# Notes on a three-helix minibinder for a BlaI/MecI/CopY family regulator

The target is a BlaI/MecI/CopY family transcriptional regulator from Eubacteriales, possibly one domain of the full protein. This family includes repressors of antibiotic-resistance genes.

Target sequence: MERQIYASEWKIMEYVWTYPGCTLMQIVKAMKEETGWAKSTVTTMVSRMEGKGLLLLSEGDGRAKRIDAAITREDASRAETKSLLDKIYQGSVGLLVSALVENDALPKEEIDELYRILKKAEEKEGDENDV

The binder is a small protein of three helices.

Starting design: SNLPEEIREAGERALKRIDFKLAIIYLFVALIAIASAAAKKGMSEKEIKELLKDFIQRIKEAREQMKGKSPEEIKKMLEKIMKEAIEKLKKLMQ

Co-folded model of the target and the binder:
Amino acid sequence: MERQIYASEWKIMEYVWTYPGCTLMQIVKAMKEETGWAKSTVTTMVSRMEGKGLLLLSEGDGRAKRIDAAITREDASRAETKSLLDKIYQGSVGLLVSALVENDALPKEEIDELYRILKKAEEKEGDENDV
Amino acid sequence: SNLPEEIREAGERALKRIDFKLAIIYLFVALIAIASAAAKKGMSEKEIKELLKDFIQRIKEAREQMKGKSPEEIKKMLEKIMKEAIEKLKKLMQ
């Protein structure tokens, strides 16, 4: 249910979103170049990410499994925004929106859309009586 | 456990992909966090809005310049705003 993506996992997710259907060894090579991580570290991370519902592994051409993201980049970013806002104690979204209006910083349509995005994320903190 | 660093990392990922719409969303998350931390320190709404004003104007300028400047120039503008916002947030949370 919860799909929190840790900082290290974001690096793998960005690769998989960029190269859908990639193999484990392609990820290993990319991560070694980017971070220096060992193959065993990447293998363990991919396995755990599959188990928590971030990645989907499927049989490819018989020898190498193919890896796809189980969650879109947009959904992951939305969940991250919500998670970050959950760590902010007060409903300060309205204060930011008011400041944006007072400074004529965005067109009204964009302010309304921003408000909807941020307010929806903030509602988790307000106890919505979800079922 | 480290909210300022989590926000910085999210913004940096968006900027690396030249996803300025998402990067600005994370900049606004940083500003909301600043407002929340400032409120906890007893700042009034008027004082908090003044604190946010400079960041907001710089984000507005970056958005307005997206048609006329290279993506790399816009990225640098947003990176600087993010770094300064995160530094401010860290000070307020101390």
């Amino acid at each position: 249910m919860e799909r929190q993506i840790y900082a290290s996992e974001w690096k793998i997710m960005e690769y998989v979103w960029t190269y859908p259907g990639c193999t484990l060894m392609q990820i290993v090579k990319a991560m070694k170049e980017e971070t220096g991580w060992a193959k065993s570290t990447v293998t363990t991370m991919v396995s755990r990410m599959e188990g928590k519902g971030l990645l989907l592994l499927s049989e490819g051409d018989g020898r190498a499994k193919r890896i796809d993201a189980a969650i879109t980049r947009e959904d992951a970013s939305r969940a991250e925004t919500k998670s970050l806002l959950d760590k902010i104690y007060q409903g300060s979204v309205g204060l930011l929106v008011s400041a944006l209006v007072e400074n004529d910083a965005l067109p009204k349509e964009e302010i309304d859309e921003l408000y909807r995005i941020l307010k929806k994320a903030e509602e988790k903190e307000g106890d919505e009586n979800d079922v | 456990s480290n909210l300022p660093e989590e926000i910085r990392e999210a913004g940096e990922r968006a900027l690396k992909r030249i996803d300025f719409k998402l990067a600005i969303i994370y900049l606004f998350v940083a500003l909301i966090a600043i407002a929340s931390a400032a409120a906890k320190k007893g700042m009034s709404e008027k004082e908090i809005k003044e604190l946010l004003k400079d960041f907001i104007q710089r984000i507005k300028e970056a958005r307005e310049q997206m048609k006329g400047k290279s993506p790399e120039e816009i990225k640098k503008m947003l990176e600087k705003i993010m770094k300064e916002a995160i530094e401010k947030l860290k000070k307020l949370m101390q």

Structures and outcomes alike are computed from models of the interface; nothing here is measured at the bench.

In the starting model, all three binder helices meet the target. Helix 1 is mostly a charged edge: binder Glu6 pairs with target Lys87, Arg13 with Glu80, and Arg17 with Glu14, while Arg13 also lies against target Trp10. Helix 2 supplies the greasy center, with Phe28, Val29, Leu31 and Ile32 against target residues such as Leu84, Leu85, Ile88 and Leu96. Helix 3 mixes the two: Ile48 and Ile56 pack on the target's Leu95, Ala99 and Leu100, while Lys49 and Arg63 form salt bridges with Glu102 and Glu110. Each mutant below is compared with the incumbent, the best design so far.

1. The first mutant is p.Glu6Gln/p.Arg17Asp/p.Lys60Tyr. In the incumbent, Glu6 forms a salt bridge with target Lys87. Arg17 pairs with target Glu14 and packs on Arg73, although those two arginines repel. Lys60, on helix 3, hydrogen-bonds to the backbone of target Asp104 and packs on Asp104 and Ala105. It is through these three substitutions that the binder is modified, and its predicted affinity for the target falls. The incumbent stays. The model places the mutant too uncertainly for new contacts to be read. One plausible contributor is charge: Asp17 cannot pair with Glu14, since both are acidic.

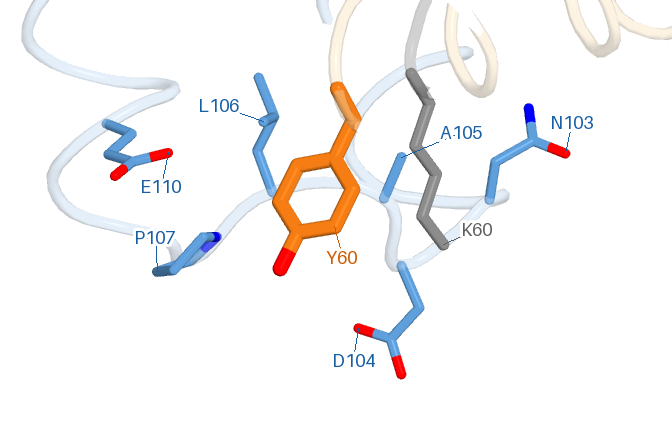
Close-up of p.Lys60Tyr with target residues Asn103, Asp104, Ala105, Leu106, Pro107 and Glu110; the old side chain is gray, the new one orange and the target's residues blue. Dashes in these pictures mark polar contacts in a single prediction; the description keeps to bonds found in a majority of the models.

2. The next mutant is p.Ala33Lys/p.Lys53Ala. Ala33 sits on helix 2 and packs on target Ile88; Lys53, on helix 3, only grazes target Asn103. Predicted binding after this pair of substitutions is much weaker, and the incumbent is kept. No trustworthy arrangement of the new side chains emerges. Lysine brings a charge and a long chain to a spot where a small apolar residue meets an apolar one, which probably hurts, though the pair is not tested separately.

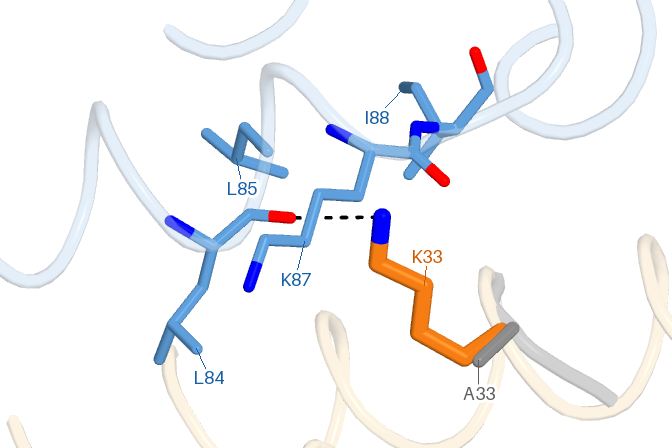
Close-up of p.Ala33Lys with target residues Leu84, Leu85, Lys87 and Ile88.

3. Now take p.Arg13Tyr/p.Lys40Trp. Arg13, on helix 1, packs on target Trp10 and forms a salt bridge with target Glu80. Lys40, at the end of helix 2, packs on target Tyr89 and hydrogen-bonds to it. Honestly, the mutant looks like a step backward in the predictions, so the incumbent remains. Its new contacts cannot be read with confidence. Tyrosine may stack well on a tryptophan, but it has no positive charge to offer Glu80, and that is a likely part of the loss.

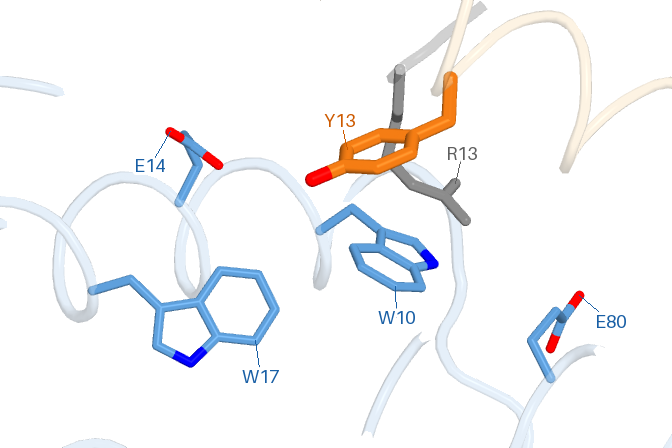
Close-up of p.Arg13Tyr with target residues Trp10, Glu14, Trp17 and Glu80.

4. The mutant here is p.Leu3Ile/p.Lys60His. Leu3, near the start of helix 1, packs on target Lys87; Lys60 has the Asp104 and Ala105 contacts described above. Predicted binding of this binder to the target, given both substitutions, stays about level, and the incumbent is not replaced. Ile3 still packs on Lys87. His60 hydrogen-bonds to the backbone of target Ala105 and packs on that residue. Elsewhere, binder Ile25 gains target Ile117 and Lys49 gains Ala99, while Ile32 loses Ile88. The likely reading is that like replaces like: Ile3 is as greasy as Leu3, and His60 can still hydrogen-bond.

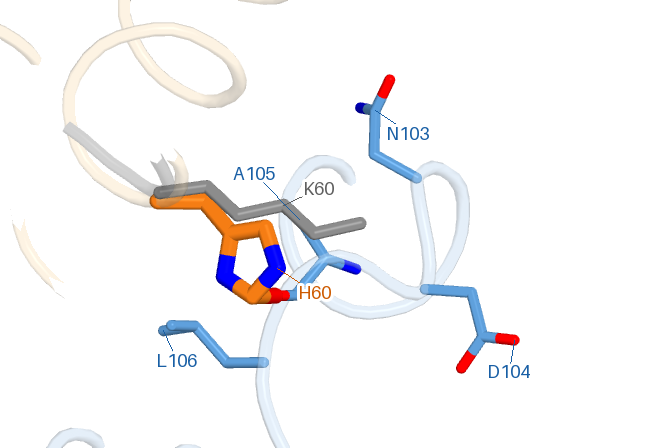
Close-up of p.Lys60His with target residues Asn103, Asp104, Ala105 and Leu106.

5. Next comes p.Ile7Phe/p.Leu31Pro/p.Glu45Arg. Ile7 packs on target Leu84 from helix 1, Leu31 on target Leu96 from helix 2, and Glu45 on target Leu95 from helix 3. If I had to sum up this mutant in a word, it'd be worse, and by a large predicted margin; the incumbent stands. The model offers no dependable view of the new interface. Proline is the prime suspect, because it lacks the backbone hydrogen that helices use in their hydrogen bonds, but the other two substitutions are not cleared.

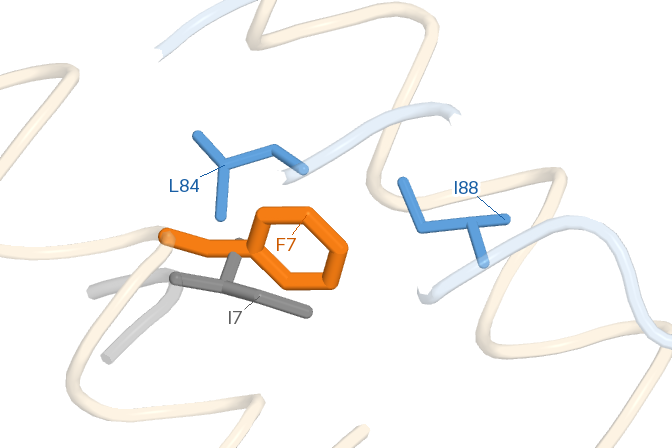
Close-up of p.Ile7Phe with target residues Leu84 and Ile88.

6. This mutant is p.Arg13Phe/p.Ile25Gln/p.Leu31Ala. Arg13 again holds target Trp10 and Glu80, Ile25 just brushes target Thr81 from helix 2, and Leu31 packs on target Leu96. It is through this trio that the binder is modified, and its predicted affinity for the target falls, leaving the incumbent in place. The new side chains cannot be placed reliably. Phenylalanine, like tyrosine before it, cannot form a salt bridge with Glu80, which may account for some of the drop.

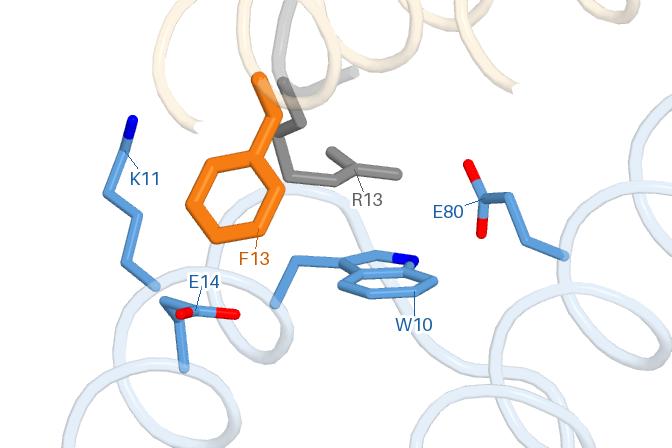
Close-up of p.Arg13Phe with target residues Trp10, Lys11, Glu14 and Glu80.

7. Consider p.Arg13Lys/p.Ala39Ser/p.Leu52Phe. Arg13 has the same two partners, Ala39 has no steady contact with the target, and Leu52, on helix 3, lightly touches target Leu96. Predicted binding after these substitutions is weaker, so the incumbent continues. The modelled contacts are again too unsure to use. Lysine keeps the positive charge at position 13, so loss of charge cannot be the explanation here, and the cause stays open.

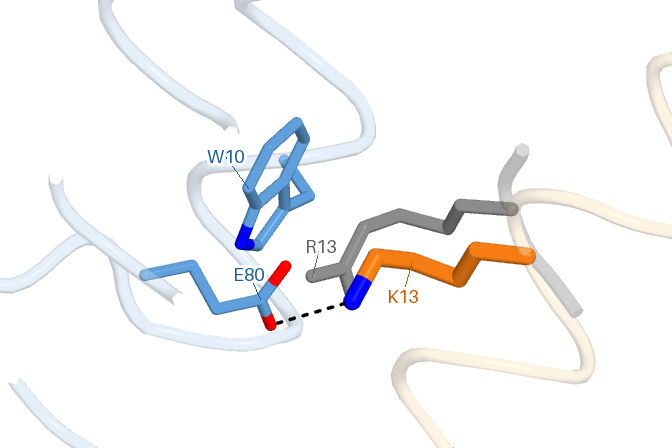
Close-up of p.Arg13Lys with target residues Trp10 and Glu80.

8. A single substitution follows: p.Tyr26Met. Tyr26, on helix 2, hydrogen-bonds to the backbone of target Ser77 and to Glu80, and packs on Glu80 and Leu84. Honestly, the p.Tyr26Met mutant looks like an improvement in the predictions, and it becomes the incumbent. Met26 packs on target Thr81, and both hydrogen bonds are gone. The contact list alone does not explain the gain; perhaps an apolar side chain simply costs less to bury here than a polar hydroxyl.

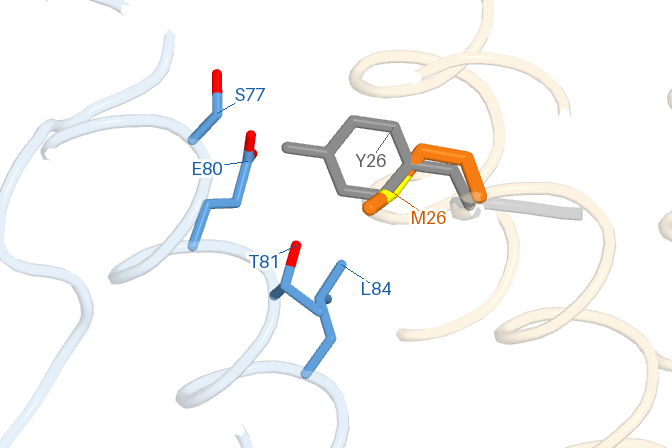
Close-up of p.Tyr26Met with target residues Ser77, Glu80, Thr81 and Leu84.

9. On the Met26 background comes p.Phe28Leu/p.Ile32Ala, both on helix 2. Phe28 packs on target Leu96, Leu100 and Leu114. Ile32 packs on a broad patch: Leu85, Ile88, Ser92, Val93, Leu96 and Leu118. Predicted binding of this binder to the target, given the pair, rises, and the double mutant is the new incumbent. Leu28 keeps Leu100 and Leu114, and Ala32 keeps only Ile88. On helix 3, binder Ile56 gains target Asn103 and Arg63 gains Pro107. Direct packing shrinks, so the contacts do not account for the gain; smaller side chains may relieve crowding, but which one matters is unknown.

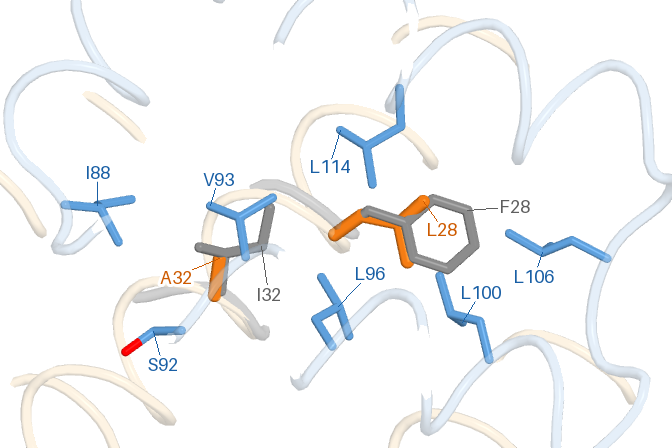
Close-up of p.Ile32Ala and p.Phe28Leu with target residues Ile88, Ser92, Val93, Leu96, Leu100, Leu106 and Leu114.

10. The next substitution is p.Ala35Leu, also on helix 2, where Ala35 barely meets target Ser92. If I had to sum up p.Ala35Leu in a word, it'd be worse, as predicted, and the incumbent holds. Leu35 does pack on target Ser92 and Leu95. In exchange, the backbone of binder Ser36 loses its hydrogen bond to Ser92, and Glu45 and Ile48 lose their packing on Leu95. The added bulk probably displaces neighbors that were already well placed.

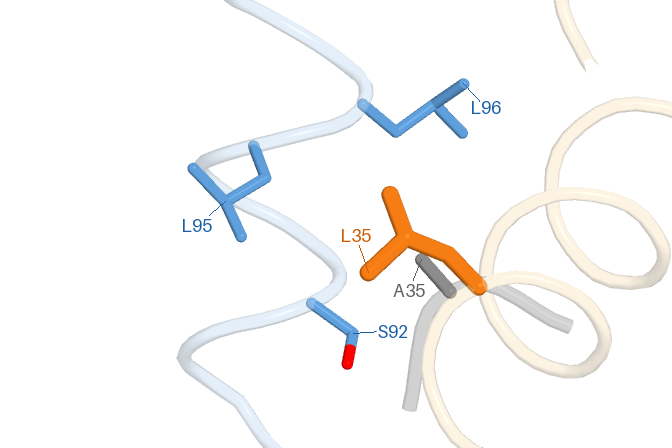
Close-up of p.Ala35Leu with target residues Ser92, Leu95 and Leu96.

11. One position along is p.Ser36Met. Ser36 contacts the target through its backbone, which hydrogen-bonds to Ser92. It is through p.Ser36Met that the binder is modified, and its predicted affinity for the target holds about steady; the incumbent is unchanged. Met36 packs on target Ile88 and Tyr89, but the backbone hydrogen bond disappears. Met26 also gains Leu84, and Lys60 a hydrogen bond to the backbone of Asn103. New apolar packing and the lost hydrogen bond may roughly cancel.

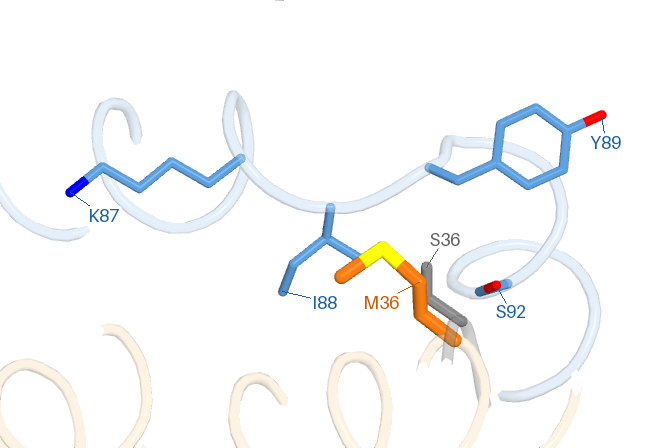
Close-up of p.Ser36Met with target residues Lys87, Ile88, Tyr89 and Ser92.

12. Position 13 returns, this time alone, as p.Arg13Gln. Arg13 still packs on target Trp10 and pairs with Glu80. Predicted binding after p.Arg13Gln is much weaker, and the incumbent stays. Gln13 makes only faint contact with target Ala7 and Lys11. Binder Arg17 shifts toward Trp10 and Glu14 and gives up Arg73, while Met26 gains Leu84. Glutamine is neutral, so it cannot replace the salt bridge to Glu80, the likeliest reason for the loss.

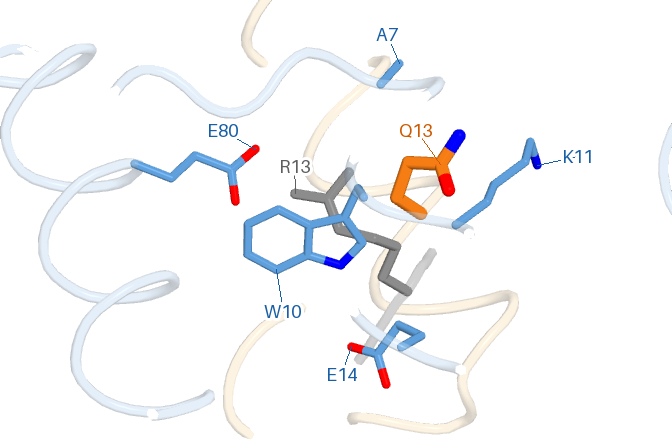
Close-up of p.Arg13Gln with target residues Ala7, Trp10, Lys11, Glu14 and Glu80.

13. The mutant p.Lys46Glu reverses a charge on helix 3, at a residue with no steady contact with the target. Honestly, the p.Lys46Glu mutant looks like a wash in the predictions, and the incumbent remains. Glu46 has no steady contact either; the only listed change is that Leu28 loses target Leu114. Position 46 probably lies too far from the target for its charge to matter much.

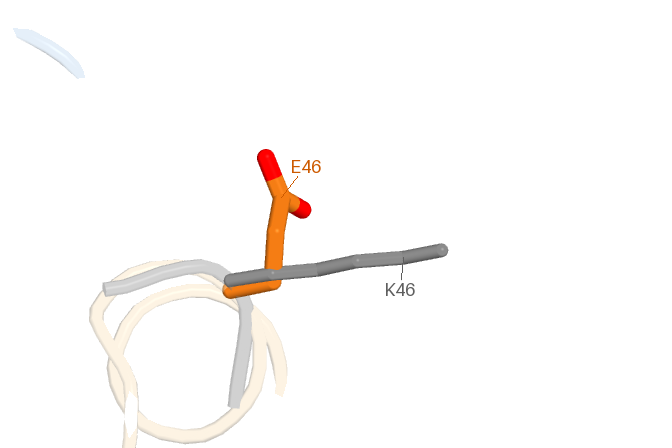
Close-up of p.Lys46Glu, with no target residue close enough to be drawn.

14. Next is p.Lys16Arg/p.Leu31Met/p.Leu52Val. Lys16 has no steady target contact, while Leu31 and Leu52 both pack on target Leu96. Predicted binding of this binder to the target, given the three together, drops, and the incumbent is retained. Met31 and Val52 still pack on Leu96, and Arg16 touches nothing steadily. The losses lie nearby on helix 3: Ile48 no longer packs on Leu95, and Lys49 loses its hydrogen bond to Ser98 and its packing on Glu102. The changed shapes of residues 31 and 52 may disturb these neighbors, but the substitutions cannot be separated.

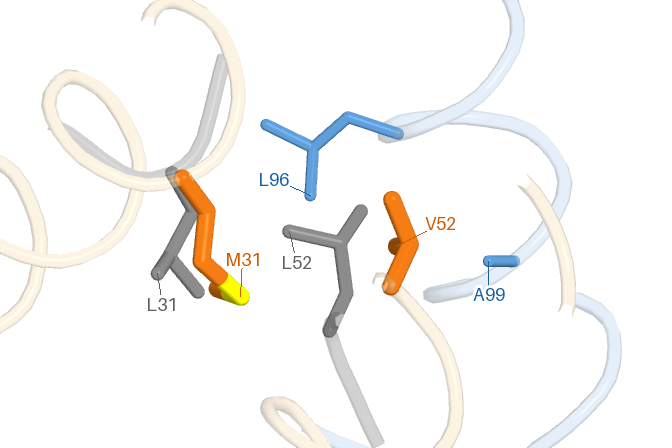
Close-up of p.Leu52Val and p.Leu31Met with target residues Leu96 and Ala99.

15. Now p.Ile7Leu/p.Ile25Glu. Ile7 packs on target Leu84, and Ile25 sits lightly by target Thr81. If I had to sum up this pair in a word, it'd be worse, again as a prediction; the incumbent survives. Leu7 hardly reaches Leu84, though Glu25 packs on Thr81. Leu3 loses Lys87 and Leu28 loses Leu114. Putting a charged side chain where an apolar one sat may carry a cost that its new contact does not repay.

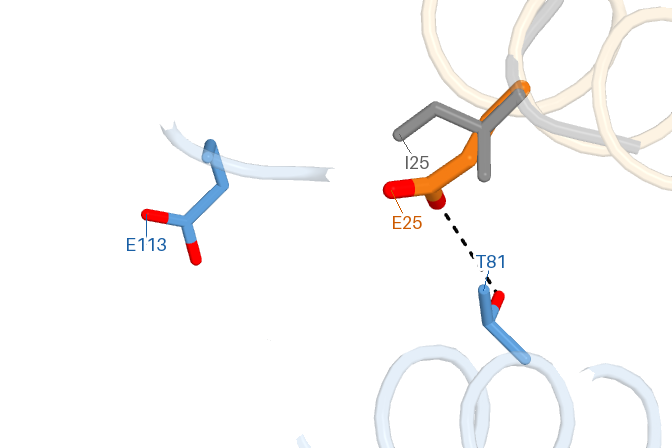
Close-up of p.Ile25Glu with target residues Thr81 and Glu113.

16. The last mutant is p.Glu6Trp/p.Val29Ile/p.Ser36Met. Glu6 packs on target Leu84 and pairs with Lys87, Val29 packs on Leu84 and Leu85, and Ser36 makes its backbone hydrogen bond to Ser92. It is through this trio that the binder is modified, and its predicted affinity for the target rises, making it the incumbent. Trp6 packs on target Arg3, Glu80, Ser83, Leu84 and Lys87 and hydrogen-bonds to Glu80. Ile29 adds Thr81, and Met36 packs on Ile88 and Tyr89 with the backbone hydrogen bond intact. Binder Glu9 gains a salt bridge with Arg3, though Arg13 now sits near that like charge. Ile7, Leu22 and Leu28 each lose a contact. Tryptophan's large aromatic surface is a plausible source of the gain, but credit belongs to the trio.

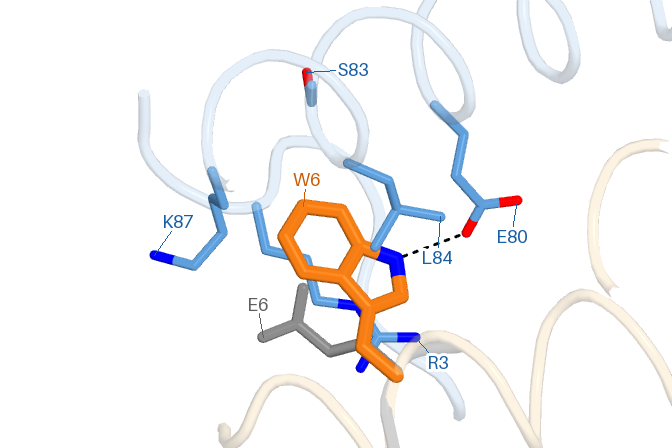
Close-up of p.Glu6Trp with target residues Arg3, Glu80, Ser83, Leu84 and Lys87.

The overall best design is therefore this last mutant, which carries Trp6, Met26, Leu28, Ile29, Ala32 and Met36. It is predicted to bind far better than the starting design.

Final design: SNLPEWIREAGERALKRIDFKLAIIMLLIALAAIAMAAAKKGMSEKEIKELLKDFIQRIKEAREQMKGKSPEEIKKMLEKIMKEAIEKLKKLMQ

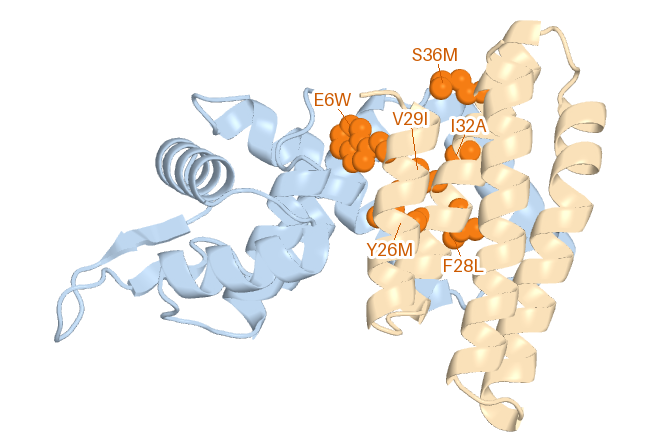
The whole final complex, with the target pale blue, the binder pale orange and the side chains that differ from the start shown as orange spheres.

What does this target want from a binder? On helix 1, the predictions favor arginine at position 13, between target Trp10 and Glu80: glutamine alone is costly, and tyrosine, phenylalanine and lysine all appear in weaker mutants, though with other changes. Position 6 can hold a broad aromatic residue over Leu84 and Lys87, as tryptophan does in the winning trio.

On helix 2, the target's greasy surface around Leu84, Ile88 and Leu96 favors apolar side chains of fitted size. Methionine at 26 is the clearest case, since it is tested alone. Leucine at 28 and alanine at 32 succeed as a pair. Position 35 should stay small, and probably 33 too. Leucine at 31 is the safe choice, as every mutant that changes it does worse, always in company. Methionine at 36 is neutral alone and acceptable in the final design.

On helix 3, the final model keeps apolar Ile48, Leu52 and Ile56 against Leu95, Leu96 and Ala99, with Lys49 and Arg63 facing the acidic Glu102 and Glu110. Position 60 seems to accept lysine or histidine, both able to hydrogen-bond to the backbone of the nearby loop, and position 46 tolerates a reversed charge.

What the predictions advise against is removing Arg13, adding bulk at position 35, and, with less certainty, putting charge at 25 or 33 or proline within helix 2. They also warn against counting contacts: two of the gains come with fewer direct contacts at the substituted positions.